The target was a transcription regulator PadR N-terminal domain-containing protein from the Terrabacteria group.

Target sequence: MVDREFFLGFIRIHILYHAQNEPIFGAEIARELGRHCYTITAGTLYPLLHRLQAEGYLESFPRVEQGKQRKYYRTTLKGSEMLNECRKQIRELVDEVLG

Starting minibinder: SMEEMLEELKQTLKYLKKYASQMDEDQFEDVVKDIKGKLGKLVDEMKKNGVSDKEIEKVVKDAKKAIEEAYKIFKKAKKEEKQ

Predicted structure:
Amino acid sequence: MVDREFFLGFIRIHILYHAQNEPIFGAEIARELGRHCYTITAGTLYPLLHRLQAEGYLESFPRVEQGKQRKYYRTTLKGSEMLNECRKQIRELVDEVLG
Amino acid sequence: SMEEMLEELKQTLKYLKKYASQMDEDQFEDVVKDIKGKLGKLVDEMKKNGVSDKEIEKVVKDAKKAIEEAYKIFKKAKKEEKQ
Repeated sequence: MVDREFFLGFIRIHILYHAQNEPIFGAEIARELGRHCYTITAGTLYPLLHRLQAEGYLESFPRVEQGKQRKYYRTTLKGSEMLNECRKQIRELVDEVLG
Repeated sequence: SMEEMLEELKQTLKYLKKYASQMDEDQFEDVVKDIKGKLGKLVDEMKKNGVSDKEIEKVVKDAKKAIEEAYKIFKKAKKEEKQ
């Protein structure tokens, strides 16, 4: 059973990765996380997206689709730089923990 | 635990009310659905633990009232953003 702080750390990395190339919206993020066995509620996801925006790692903008406004998220340059630092740490962890 | 479930419900309701004016329709609906799911699980747990019907009714009433208030805030904000 993964503790909440570890769980949220992995989810933050997944969000930055998936939002890096193409903008995505909240339901898409939830689906993608679920494909990697991260079940996340809206009450956890949306405050997390808000914090990532406040930290400068994510930005959002509206798009109109089928007559309805939808908020899309994209990883910023700062977010991509942080993701690169995380990649270095992930590689180190794989070598040490998984061996 | 019931205490953790109640705290999660309260925090999600607080988030909904605080940010309702900035949500898009999908986001608002998702958070409300999450709140309703959390409320249902909490009520089930309260019944299992012998909590009085009166106390359960108060929790449900308070949650529904908070959702209604957030919805008014949301609708007002969307009206002001008209296309």

All structures and changes in binding described here were predicted by a model, and none was measured experimentally.

## Design 1: Y15W

Y15W, in the binder's first helix, ranked higher than the start and became the incumbent. Tyr15 had rested against the target's Tyr46 and Pro47, and tryptophan extended that contact to His50. The larger ring probably covered this helical patch better, although binder Asp30 lost its hydrogen bond to Tyr46.

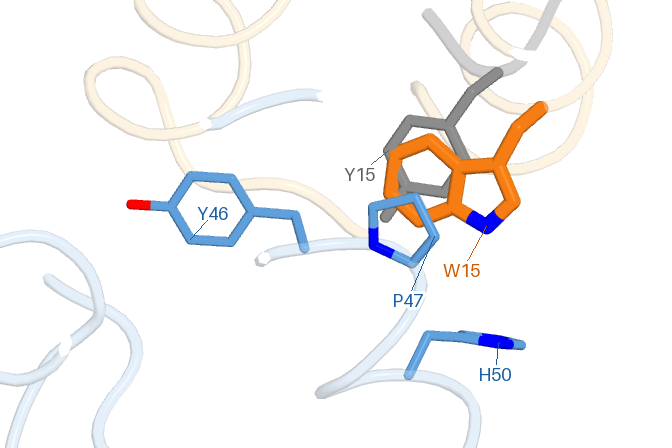
Y15W, with the old side chain gray, the new one orange, and target Tyr46, Pro47 and His50 blue. The close-ups each come from a single predicted structure, whose polar contacts are dashed; some don't hold up in repeat predictions, and the text doesn't count them.

## Design 2: Q27E

Q27E, in the second helix, gave a poorer predicted binder. Like glutamine, glutamate lay against target Tyr46 and Lys71 and hydrogen-bonded to Tyr73, but binder Trp15 lost touch with target His50. A charge may have been harder to accommodate here than a neutral amide.

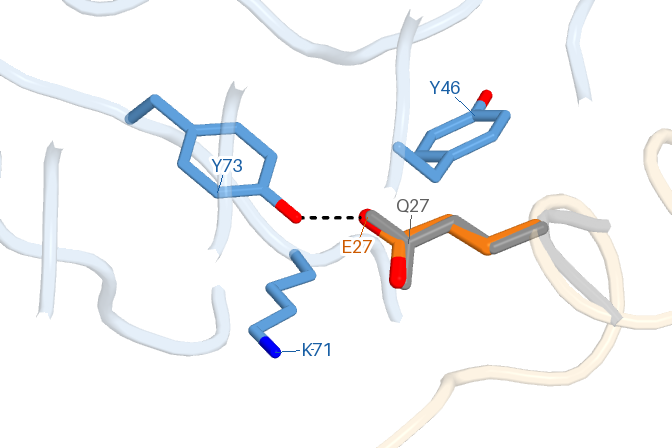
Q27E beside target Tyr46, Lys71 and Tyr73.

## Design 3: D24H

With D24H, in the loop between the first two helices, the design ranked far lower. Asp24 had contacted target Arg70 and Lys71 and hydrogen-bonded to the Lys71 backbone. With histidine, the model could not place the binder reliably, perhaps because this basic strand favored an acidic partner.

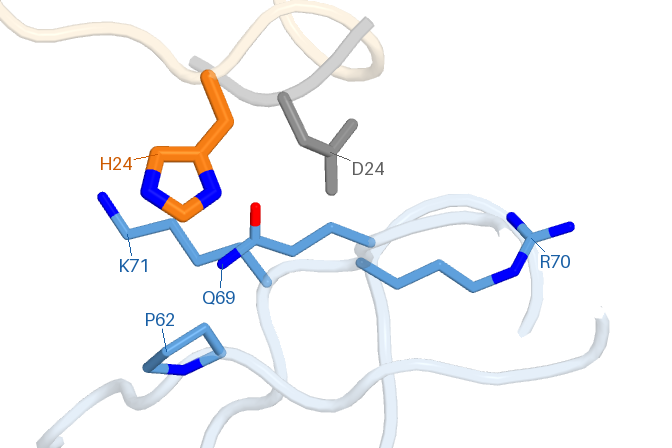
D24H with target Pro62, Gln69, Arg70 and Lys71.

## Design 4: V31I

The second-helix substitution V31I left the ranking essentially unchanged and was not kept. Isoleucine met the same target residues as valine, Ala42 and Tyr46. Binder Asp30 regained its hydrogen bond to target Tyr46 while binder Asp34 lost one to target Thr41, possibly an even trade.

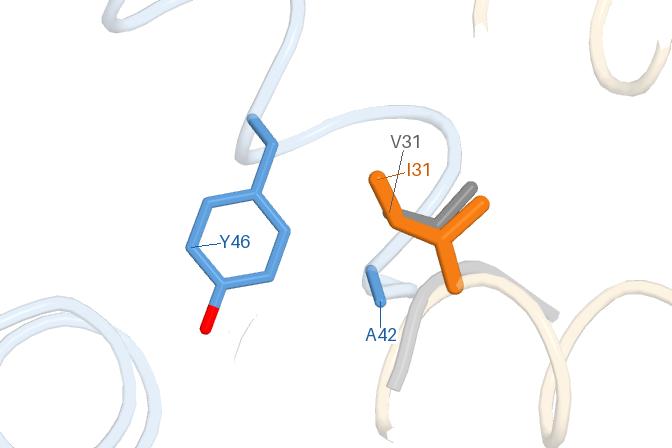
V31I next to target Ala42 and Tyr46.

## Design 5: D30P

By the model, D30P made the design far less likely to bind. In the incumbent, Asp30 only grazed target Ala42 and Tyr46, and proline still grazed Ala42, so lost contacts explained little. Proline lacks a backbone amide hydrogen and probably disturbed the second helix.

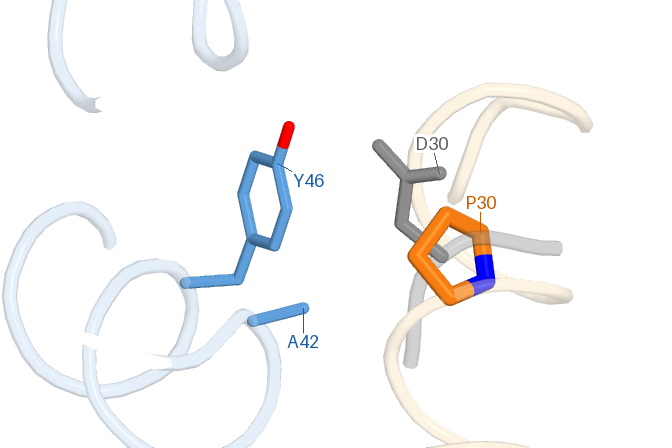
D30P near target Ala42 and Tyr46.

## Design 6: T12Y

T12Y, in the first helix, ranked lower than the incumbent. Threonine had scarcely reached target Gly43, whereas tyrosine pressed against it and hydrogen-bonded to its backbone. However, binder Val31 lost target Ala42, and binder Asp34 lost its bond to target Thr41. The bulky ring may have made its contacts at their expense.

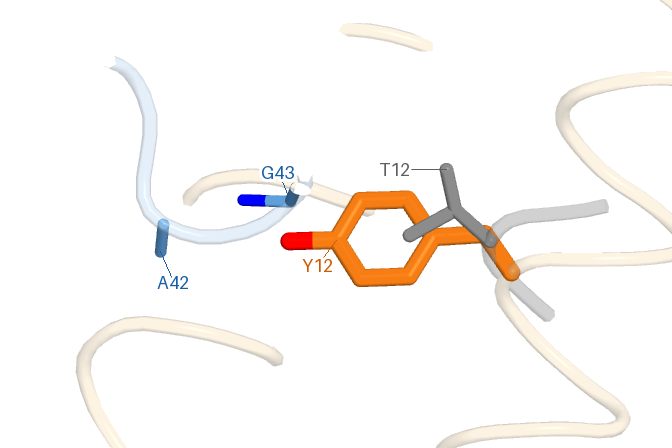
T12Y with target Ala42 and Gly43.

## Design 7: D24I

The loop substitution D24I produced a poorer predicted binder. Isoleucine touched target Gln69 and Arg70 but could not reproduce aspartate's hydrogen bond to the Lys71 backbone. Binder Asp26 also lost its salt bridges to target Lys68 and Arg70. As with histidine, removing the acid seemed costly.

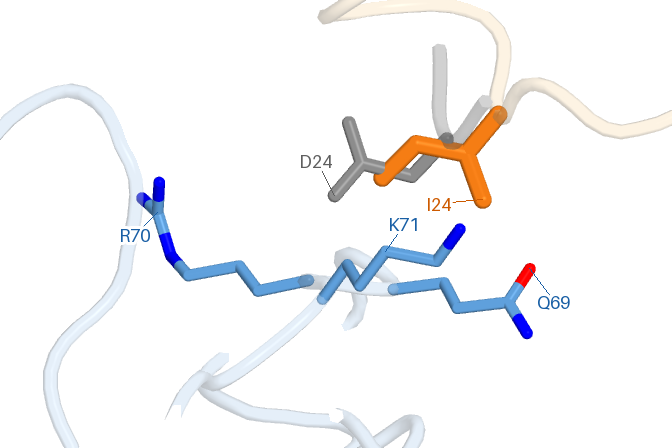
D24I alongside target Gln69, Arg70 and Lys71.

## Design 8: Q27W

The ranking fell sharply with Q27W. Glutamine had fitted against target Tyr46 and Lys71 while bonding to Tyr73, but the tryptophan variant yielded no trustworthy bound arrangement. The indole was plausibly too large for this space.

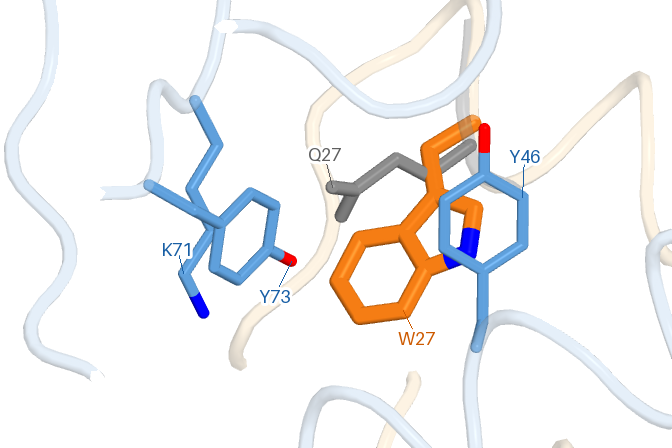
Q27W laid onto the incumbent's pose, with target Tyr46, Lys71 and Tyr73.

## Design 9: V31L

V31L was a better predicted binder and joined Y15W in the incumbent. Valine had contacted target Ala42 and Tyr46, while leucine here contacted only Ala42. The surrounding hydrogen bonds shifted just as they had with isoleucine, so the contacts did not explain the gain. Leucine's greater preference for helices, compared with both β-branched residues, may have helped.

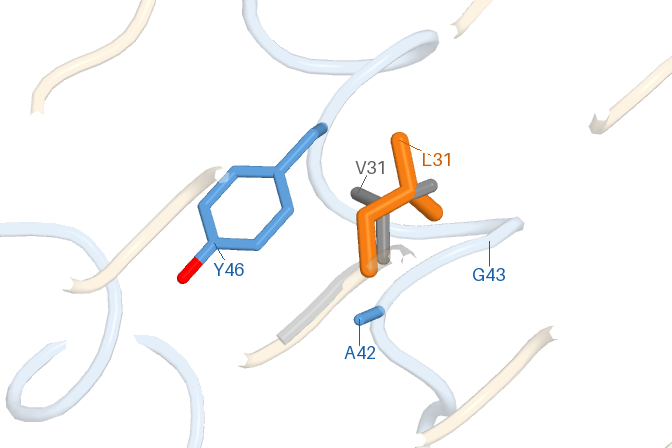
V31L with target Ala42, Gly43 and Tyr46.

## Design 10: D34I

D34I, in the second helix, ranked far below the new incumbent. Asp34 had hydrogen-bonded to the backbone of target Gly43, near the start of a helix, where exposed amides often welcome a carboxylate. Isoleucine's side chain could offer no such bond, and the binder's placement became uncertain.

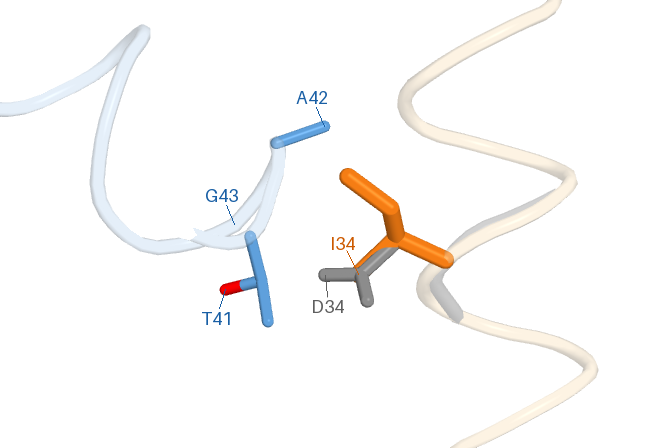
D34I superimposed on the incumbent's pose, with target Thr41, Ala42 and Gly43.

## Design 11: E25Q

E25Q, at the start of the second helix, made no appreciable difference, and the incumbent stood. Neither glutamate nor glutamine contacted the target consistently, which suggested that this charge mattered little in that setting.

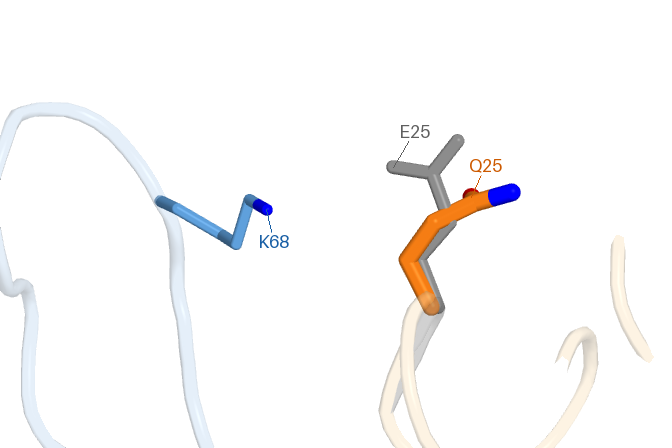
E25Q with target Lys68.

## Design 12: D34T

The model judged the D34T design much less likely to bind. It found no dependable pose once the aspartate that bonded to target Gly43 was gone. Threonine can form hydrogen bonds, so polarity alone appeared insufficient. Together with D34I, this pointed to aspartate's charge or reach, though both replacements also brought β-branching into a helix.

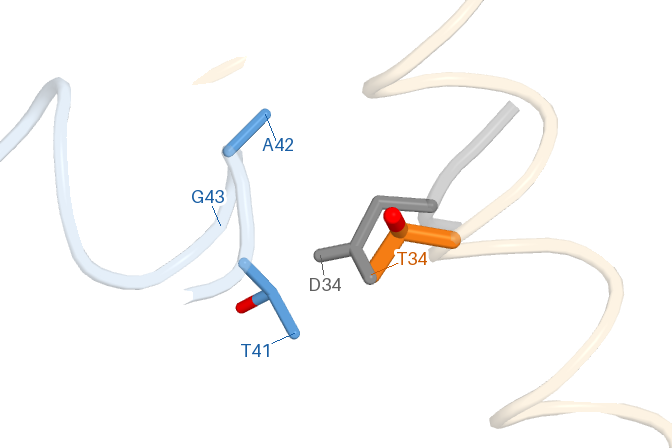
D34T near target Thr41, Ala42 and Gly43.

## Design 13: D24E

D24E ranked higher and was carried forward with Y15W and V31L. Glutamate gave up aspartate's bond to the target Lys71 backbone, but stayed against Arg70 and Lys71 and also reached Pro62 and Gln69. Binder Asp26 exchanged its salt bridges for packing against target Arg70 and a backbone-to-backbone hydrogen bond with Gln69, while binder Glu25 met target Lys68. The longer acid apparently let the loop settle along the target strand without sacrificing charge.

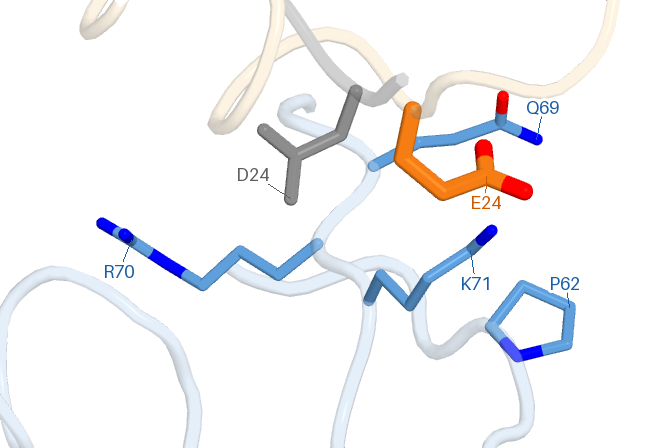
D24E beside target Pro62, Gln69, Arg70 and Lys71.

## Design 14: T12V

T12V ranked about level with the incumbent and was not adopted. Valine sat against target Gly43, which threonine had only brushed. Its similar size may explain why it was tolerated where tyrosine was not, but the closer contact brought no predicted benefit.

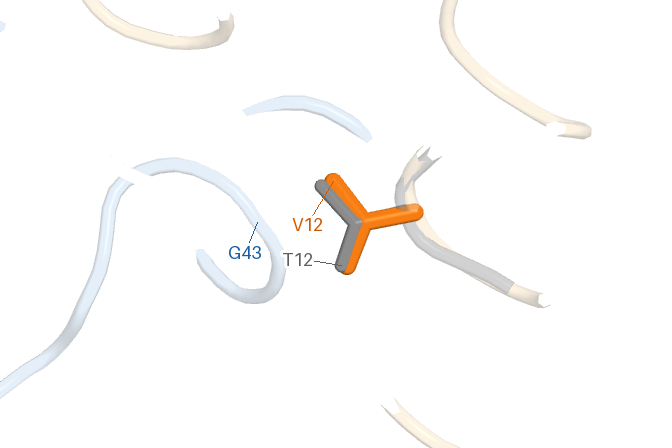
T12V next to target Gly43.

## Design 15: M2V

Predicted binding held steady with M2V, so the incumbent remained. This position lay at the beginning of the first helix, where neither methionine nor valine made lasting contact with the target.

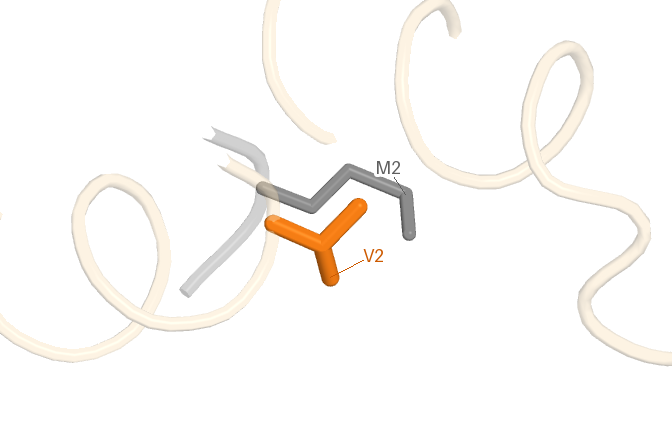
M2V, with no target residue close enough to be drawn.

## Design 16: D26Y

D26Y, early in the second helix, gave a much poorer predicted binder. Tyrosine kept contact with target Arg70 and the Lys71 backbone and reached target Phe25, Gly26 and Ala27, but the backbone pairing with Gln69 disappeared. Binder Glu24 also lost target Pro62, and binder Glu25 and Glu29 lost target Lys68. Accommodating the ring probably pulled this acidic segment out of position.

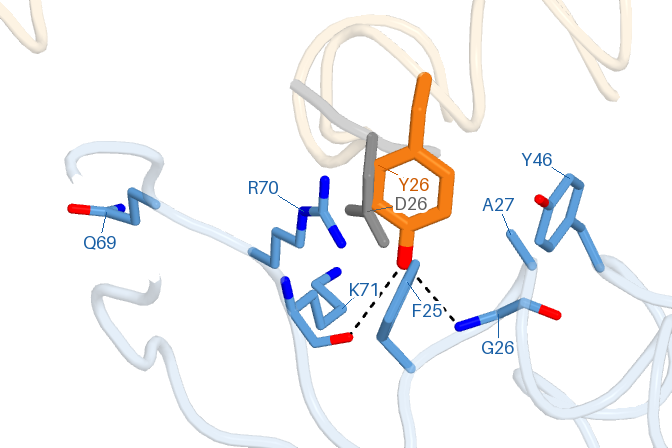
D26Y with target Phe25, Gly26, Ala27, Gln69, Arg70 and Lys71.

## The best design and its lessons

The best design was Design 13, combining Y15W, D24E and V31L. It ranked far higher than the start, and its interface was predicted with confidence.

Final sequence: SMEEMLEELKQTLKWLKKYASQMEEDQFEDLVKDIKGKLGKLVDEMKKNGVSDKEIEKVVKDAKKAIEEAYKIFKKAKKEEKQ

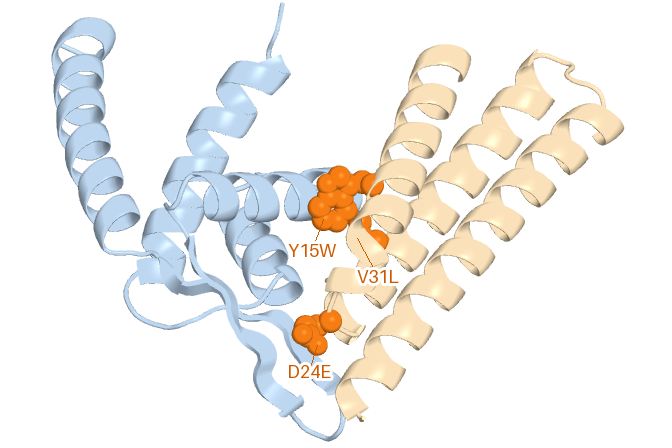
The final complex, with the target pale blue, the binder pale orange and the substituted side chains as orange spheres.

On the target's helical patch, the predictions favored a large aromatic at binder position 15, covering Tyr46, Pro47 and His50. Leucine was preferred at position 31, where it touched both target Ala42 and Tyr46 in the final model. At position 34 they favored aspartate, bonded to the target Gly43 backbone, over either β-branched replacement.

Along the target's basic strand, they favored an acid at binder position 24, glutamate above aspartate, with Asp26 retained for the neighboring backbone contacts. Neutral Gln27 was the best residue tried for bridging target Tyr46, Lys71 and Tyr73.

The predictions disfavored removing the acids at binder positions 24 and 34, placing proline at 30, adding charge at 27, and introducing bulky rings at 12, 26 or 27. Extra contacts alone were a poor guide, since a side chain could gain them while its neighbors lost theirs.